Antibody Fv designs against a molybdenum cofactor guanylyltransferase

The target, molybdenum cofactor guanylyltransferase from Cellvibrionales (possibly a single domain of it): MNDASNAVIAAAILAGGDSQRMGEDKAALGDNDLPLIECQVKDLRALSQTLPILICSGSRRYEALNTYDVRHVPDSVKSAGPLAGVSKALETAAAAGLEEGFVLVLPTDSLIPPSHIYDRLTGAMSAASEVVLLKGEHLHPLHGLFSVSLTSSMNDYVESGGRSVMGFLDDRSWSAVTVPGVWEPCLNFNTPEEYERALAAFAKMTSV

The starting Fv, numbered sequentially along each chain: VH: EVQLQESGAELMKPGASVKISCKATGYTFTGYRMEWIKQRPGHSLEWIGEIVPKSGRTYYNEKVKGKVTFTADASSNTAYMQLSSLTSEDSAVYYCARNDGYLDYWGQGTTLTVSS VL: DIELTQSPATLSVTPGDSVSLSCRASQSVVPYLHWYQQKSHESPRLLIKYATTLESGIPSRFSGSGSGTDFTLSINSVETEDFGVYFCQQDWRRPTTFGGGTKLDIK

The two are predicted to dock like this:
Amino acid sequence: MNDASNAVIAAAILAGGDSQRMGEDKAALGDNDLPLIECQVKDLRALSQTLPILICSGSRRYEALNTYDVRHVPDSVKSAGPLAGVSKALETAAAAGLEEGFVLVLPTDSLIPPSHIYDRLTGAMSAASEVVLLKGEHLHPLHGLFSVSLTSSMNDYVESGGRSVMGFLDDRSWSAVTVPGVWEPCLNFNTPEEYERALAAFAKMTSV
Amino acid sequence: EVQLQESGAELMKPGASVKISCKATGYTFTGYRMEWIKQRPGHSLEWIGEIVPKSGRTYYNEKVKGKVTFTADASSNTAYMQLSSLTSEDSAVYYCARNDGYLDYWGQGTTLTVSS
Amino acid sequence: DIELTQSPATLSVTPGDSVSLSCRASQSVVPYLHWYQQKSHESPRLLIKYATTLESGIPSRFSGSGSGTDFTLSINSVETEDFGVYFCQQDWRRPTTFGGGTKLDIK
């Protein structure tokens, strides 16, 4: 517990672009109509009262988060795609003097609680891997642990025009952790139809 | 207009307890966190802690362990700080401040004087 | 706890002068550093958030800069209304902490 849990030094929620719109519309986790991003923050705070939670949302601010101990990343660039969000999260952690460890990266368009994602990813950590990603039926590069040691190289890659997480990882040590296939609809959704399917799948997982 | 109105100055004896109030108007009281800050004469600002009025959750600076208790009453839009077992070290101005990621609105301050 | 050290403790200037006030953190807090002004017998007032972002309604003669552990509040052409005490605050880790303040006095 101690060494593995101490290796995750921050969590970052990527709330850019289409994910930002889905993150604002409503929350489906639990028994109430909380926005998805608030549900994620609430779950992370239950996991740890002290873990820095970074909200990477460009100029967008979420009033629902005003009562939570979170850190909005100022001047986040929304136009460079999701890898730029990861790069900005790593830059922020490194600039704050967090020189070793992993940042937990999460998108807002997910119904799986961050604590469950944290458990799966940290259970698969090894000293040989700089990145650990979730895999359902497909690889989900925005559900992952990213070593803060990658900060400079990821920034260089993004500045050179690189946009793909998998392209960044070509020459690097990474691994995937397989999750139950029933998670797949809940790990990424970009349309109202996909969201409805995600809700149905999530309801099945929580029924007794 | 956002305003935080604190209760009036207090003159207290050592060993007593005091309760300072902070009434919020002009915004949704339960939508923001509330901070309490101490300032002794000629000294800097010291964070005492935070209350989340929506949930009643509190966070205290370790330096004030056992000295302070925060409460909030959503029906009156009022936050409270109680200081116990007063000493001369507690003589200060006490501010409430709204937390919107930074401290954007402050109460006028409540002066507490503890003397024998 | 993260310590913030402000220097100088007092700075005496004539209106029209330009000045820089220093805040040094015991560890990096970028960008979670904020600046406040406190005039005599008043509550503190937010000037700058996130090290560089000017709060709405604050005159443009105020600016903030810095990275890592070293931060600066600059006032271009000090006006008589600017005299008072200036505090920095870090908001990266609990407990949030304040610097000791810099008193800006009229010469």

All structures and binding effects here are model predictions, and experiments might show something different.

Design 1. Once heavy-chain N99Y + light-chain Y32R are in the sequence, predicted affinity is far lower. Light-chain Y32, in CDR-L1, rests against target R71 and T92 and hydrogen-bonds to the backbone of H72, while heavy-chain N99 only grazes target N66. The variant has no reliable docking position. An arginine beside target R71 may be repelled, but either swap could be responsible. Neither is kept.

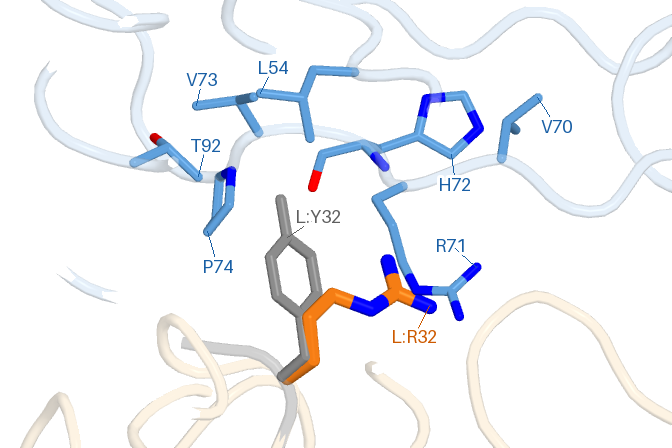
Light-chain Y32R near target R71, H72 and T92, with the variant laid onto the earlier pose, the old side chain gray, the new one orange and target residues blue. Each close-up shows one of several predicted models, with close polar atoms joined by dashes; the description keeps to bonds found in a majority of the models.

Design 2. The modelled interface after heavy-chain Y32N + light-chain S28H is plausibly less stable. Light-chain H28 keeps the serine's hydrogen bond to the backbone of target A95 and lies against A95 and A96. In CDR-H1, however, heavy-chain N32 only brushes target N66, where the tyrosine sat firmly, and neighboring R33 loses its hydrogen bond to that residue's backbone. This suggests a heavy-chain problem, though the swaps are not separated. Both are dropped.

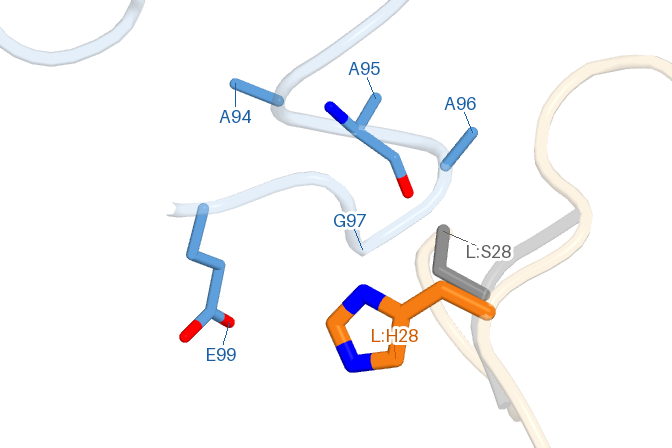
Light-chain S28H beside target A95 and A96.

Design 3. With light-chain W92D, the binder is predicted to underperform the best design so far, still the starting Fv. This CDR-L3 tryptophan covers target P52, L54, R71 and A96, and its backbone hydrogen-bonds to R71. The aspartate variant docks differently, touching target M166 and making a backbone hydrogen bond to S164. A small charged group probably cannot cover the original, largely nonpolar patch. W92 stays.

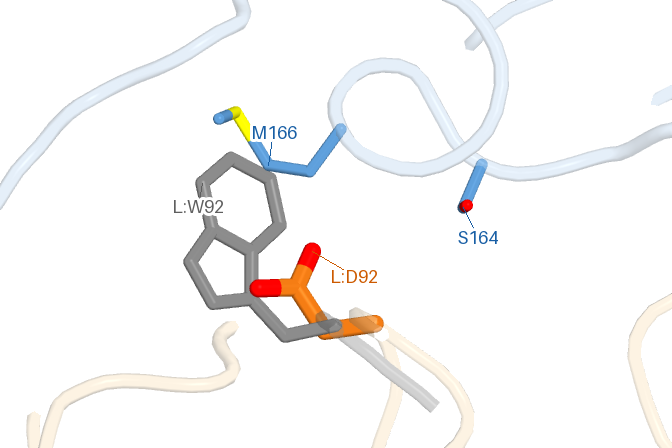
Light-chain W92D near target S164 and M166, with the old binder laid onto the new pose.

Design 4. The computed verdict on heavy-chain R33H + N99D is sharply reduced binding. Heavy-chain R33 forms a salt bridge with target D69, lies along T67 and Y68, and hydrogen-bonds to the backbones of N66 and Y68. N99 contributes little direct contact. The variant cannot be placed with confidence. Histidine is shorter and mostly neutral, so it is an unlikely substitute for the arginine, but the added aspartate may also hurt. Neither swap is carried forward.

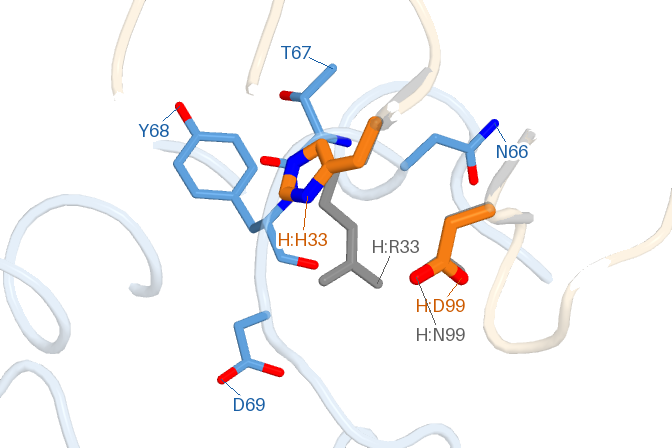
Heavy-chain R33H + N99D near target N66 to D69, with the variant laid onto the earlier pose.

Design 5. Once light-chain W92Y is in the sequence, expected affinity is about unchanged. The pose does change: the tyrosine meets target P141 and M166, with a backbone hydrogen bond to S164, in place of the tryptophan's contacts around P52 and L54. The tie therefore does not show that tyrosine can do the same job. Both replacements shift the binder, suggesting that W92 helps specify the original pose, and it is retained.

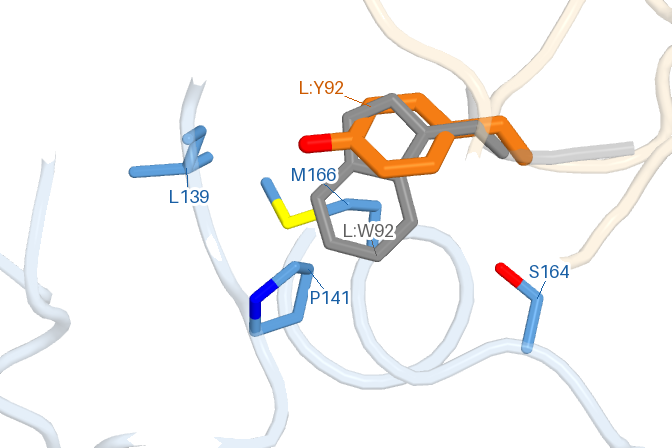
Light-chain W92Y near target P141, S164 and M166, with the old binder laid onto the new pose.

Design 6. The predicted interface after heavy-chain R33Q + light-chain Y32F is plausibly much less stable. Glutamine lacks the charge that pairs heavy-chain R33 with target D69, and phenylalanine lacks the hydroxyl that light-chain Y32 offers the backbone of target H72. No dependable pose emerges. Removing polar anchors from both chains could explain this, although their shares are unknown. Both swaps are discarded.

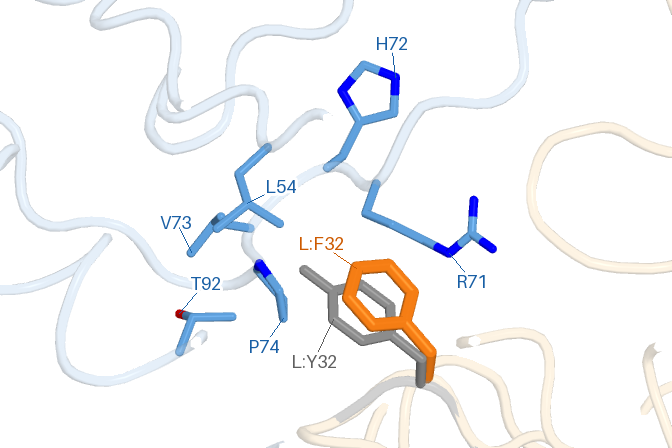
Light-chain Y32F near target R71, H72 and T92, with the variant laid onto the earlier pose.

Design 7. With heavy-chain G31L, the binder is expected to fall far below the best design so far. This CDR-H1 glycine only skims target N66 and T67, yet the leucine variant has no convincing placement. Lost contacts do not explain that. There may be no room for a large side chain, or the loop may need glycine's backbone freedom. G31 remains.

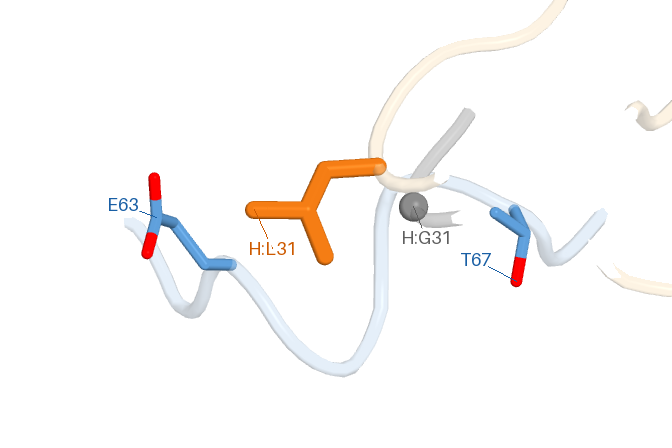
Heavy-chain G31L beside target E63 and T67.

Design 8. The predicted verdict on heavy-chain V52G is greatly reduced binding. The CDR-H2 valine sits against target T67, and without it the binding position becomes uncertain. Glycine removes that nonpolar contact and may also loosen the CDR, so even a small side chain appears to matter here. The swap is not kept.

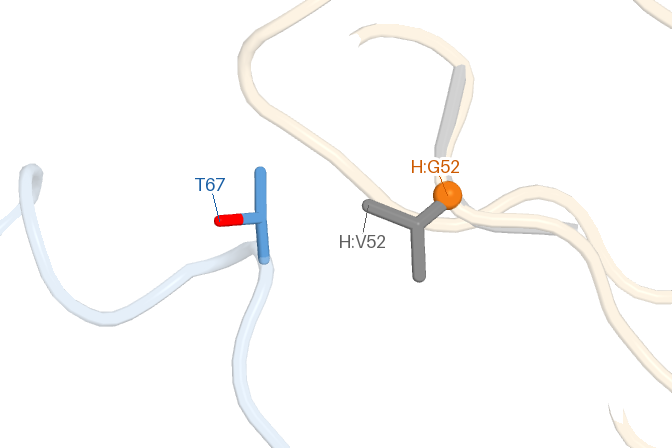
Heavy-chain V52G beside target T67, with the variant laid onto the earlier pose.

Design 9. Once light-chain R93E is in the sequence, computed affinity is much lower. The CDR-L3 arginine lies against target P52 without forming a salt bridge, and the glutamate variant finds no trustworthy pose. That contact alone hardly accounts for the loss. A negative charge may be unwelcome beside this nonpolar patch, or may disturb the CDR. The starting Fv still stands.

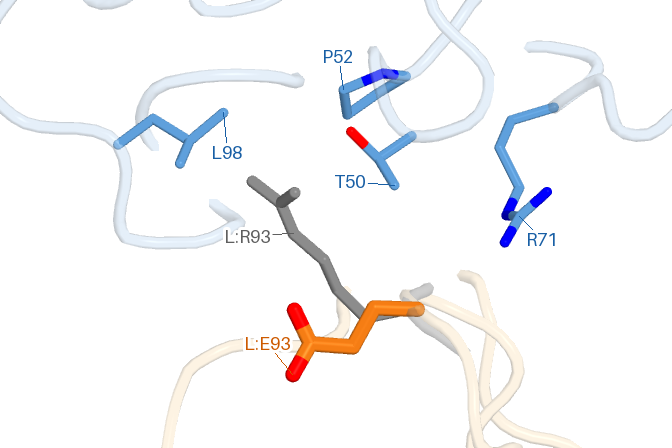
Light-chain R93E near target P52 and R71, with the variant laid onto the earlier pose.

Design 10. The modelled interface after heavy-chain D100Y + light-chain R93L is plausibly more stable. In CDR-H3, D100 only grazes target N66, whereas Y100 settles against both N66 and R61 and makes a backbone hydrogen bond to R61. Light-chain L93 gives up target P52 and just brushes R71, while heavy-chain R33 loses its hydrogen bond to the target N66 backbone. The ring's added contact is a likely source of the gain, but neither swap is tested alone. Both are carried forward in the new best design so far.

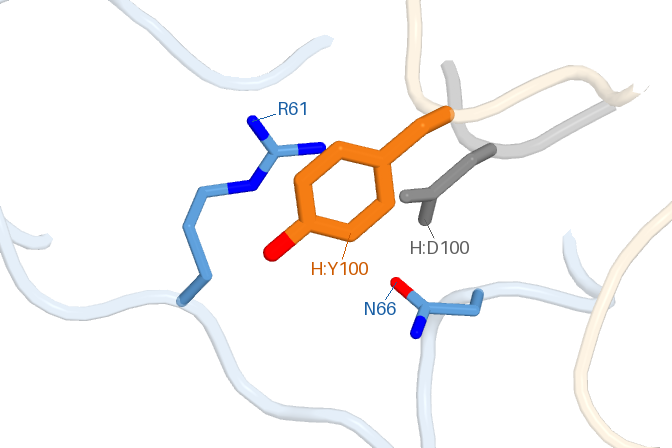
Heavy-chain D100Y beside target R61 and N66.

Design 11. With heavy-chain Y32Q, the binder is predicted to perform far worse than the best design so far. Glutamine still lies against target N66, as tyrosine does, so the contacts do not explain the drop. Together with the asparagine in design 2, this suggests that an amide cannot replace the ring's broad surface or its support of CDR-H1. The tyrosine stays.

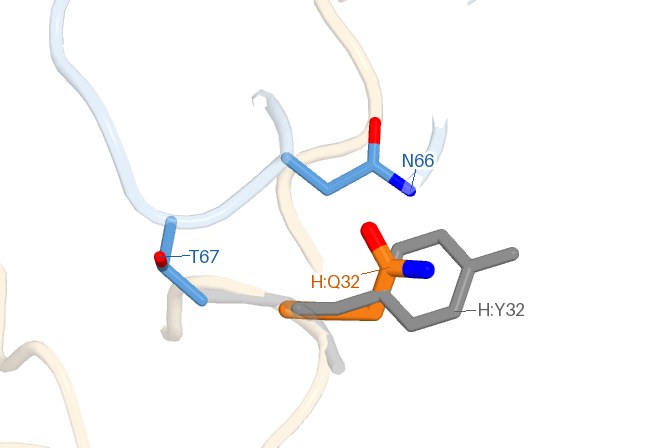
Heavy-chain Y32Q beside target N66 and T67.

Design 12. The computed verdict on light-chain Y32F is reduced binding. The ring still rests on target R71 and T92, but the hydrogen bond to the H72 backbone is gone. A new hydrogen bond from light-chain Y50 to target R61 does not make up the difference. Because only the hydroxyl is removed, this is good evidence that it contributes. The swap is dropped.

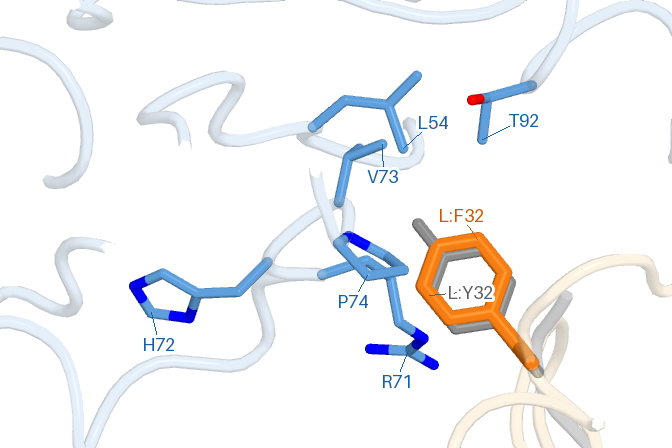
Light-chain Y32F beside target R71, H72 and T92.

Design 13. Once heavy-chain L103F is in the sequence, predicted affinity is essentially unchanged. Neither leucine nor phenylalanine at this CDR-H3 position makes lasting contact with the target. The larger hydrophobic residue seems tolerated but offers no advantage, and it is not adopted.

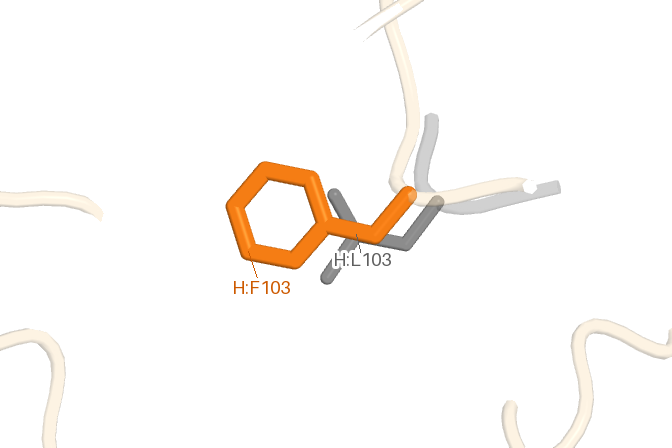
Heavy-chain L103F, with no target residue close enough to be drawn.

Design 14. The modelled interface after heavy-chain G31R + Y100L is plausibly far less stable. R31 gains a salt bridge with target E63, and heavy-chain R33 recovers its hydrogen bond to the target N66 backbone. L100 still touches N66 but loses the tyrosine's packing and backbone hydrogen bond with target R61. That loss may matter, as may replacing G31, which fared badly in design 7. A new salt bridge is no guarantee of improvement, and neither swap is kept.

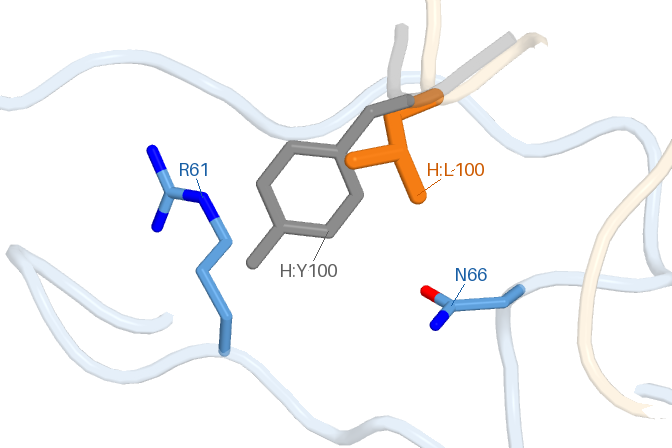
Heavy-chain Y100L beside target R61 and N66.

Design 15. With light-chain Y32D + W92F, the binder is expected to trail the best design so far by a wide margin. Both original rings lie against target R71. Y32 also hydrogen-bonds to the target H72 backbone, while W92 by now reaches target L98 and hydrogen-bonds to the A96 backbone. The variant has no reliable pose. Aspartate removes one ring and phenylalanine shrinks the other, losing the indole NH, so either or both could be at fault. The original residues remain.

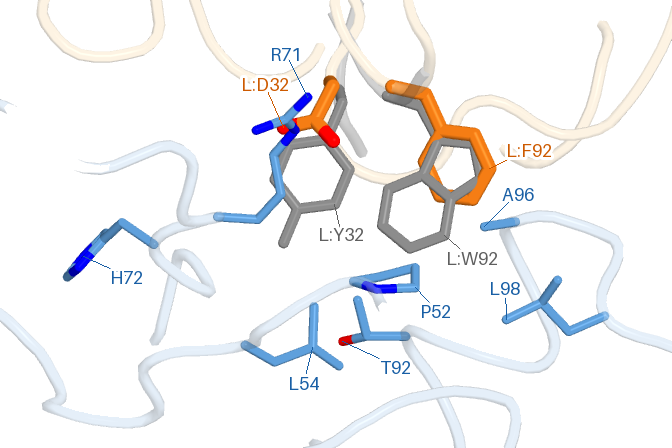
Light-chain W92F + Y32D near target P52, L54, R71, H72 and A96, with the variant laid onto the earlier pose.

Design 16. The predicted verdict on heavy-chain G101E is improved binding. The CDR-H3 glycine scarcely reaches target R61, whereas glutamate forms a salt bridge with it and lies against both R61 and H72. The starting salt bridge between light-chain D91 and target R71 also reappears. Heavy-chain Y100 gives up its contacts with R61, so pairing that arginine with an acid seems the better use of it. The swap joins the best design so far.

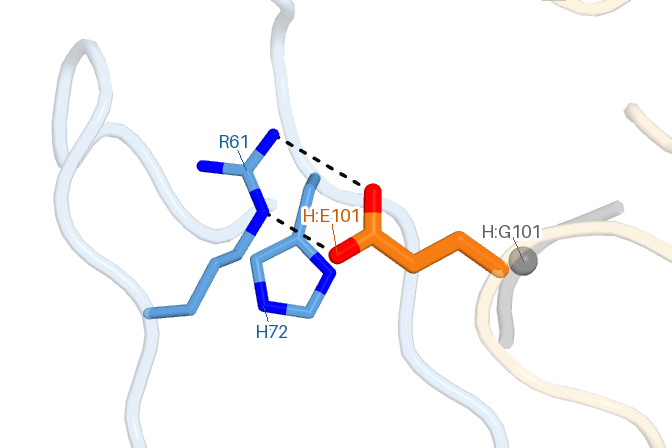
Heavy-chain G101E beside target R61 and H72.

Design 17. Once heavy-chain E101L + light-chain Y50F are in the sequence, expected affinity is far lower. Leucine cannot form the salt bridge with target R61, and phenylalanine removes the hydroxyl from the CDR-L2 ring that rests on target P74. The variant cannot be docked with confidence. Losing the charge is a reasonable explanation given design 16, but Y50F is not isolated. Both are dropped.

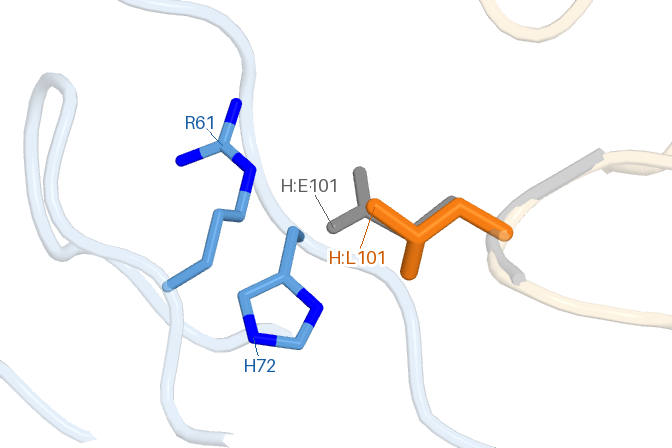
Heavy-chain E101L beside target R61 and H72.

The overall best is design 16, which carries heavy-chain D100Y + G101E and light-chain R93L. It has a confidently modelled interface and is predicted to bind far better than the starting Fv.

Its sequence: VH: EVQLQESGAELMKPGASVKISCKATGYTFTGYRMEWIKQRPGHSLEWIGEIVPKSGRTYYNEKVKGKVTFTADASSNTAYMQLSSLTSEDSAVYYCARNYEYLDYWGQGTTLTVSS VL: DIELTQSPATLSVTPGDSVSLSCRASQSVVPYLHWYQQKSHESPRLLIKYATTLESGIPSRFSGSGSGTDFTLSINSVETEDFGVYFCQQDWLRPTTFGGGTKLDIK

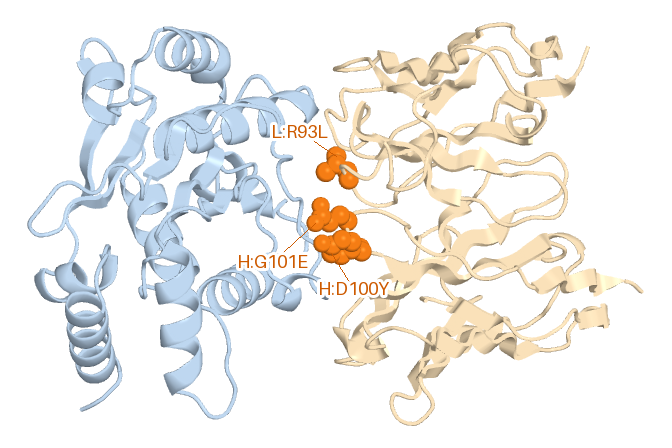
The whole final complex, with the target pale blue, the binder pale orange and side chains that differ from the start as orange spheres.

The predictions favor a binder that follows the target from R61 to P74 and matches its charges: heavy-chain E101 against target R61, heavy-chain R33 and light-chain R94 against target D69, and light-chain D91 against target R71. Of these, only E101 is supported by a single swap. Heavy-chain R33 is replaced only in pairs of swaps, and light-chain D91 and R94 are untested.

Around those charges, the predictions favor aromatic rings. Heavy-chain Y32 and Y100 meet the target helix at N66. Light-chain Y32 covers target R71 and T92, with its hydroxyl available to the H72 backbone, and light-chain W92 spans target P52, L54, R71 and A96. Heavy-chain V52 supplies a small nonpolar contact with target T67. Light-chain P31 and Y50 on target P74, and light-chain S28 at the target A95 backbone, complete the interface.

The predictions disfavor large side chains at heavy-chain 31, amides at heavy-chain 32, glycine at heavy-chain 52, loss of the hydroxyl at light-chain 32, and acids at light-chain 92 or 93. Even tyrosine at light-chain 92 changes the pose. The modelled gains come where CDR-H3 initially only grazes the target, so the favored approach is to keep the existing anchors and extend that loop's side chains toward target R61 and N66.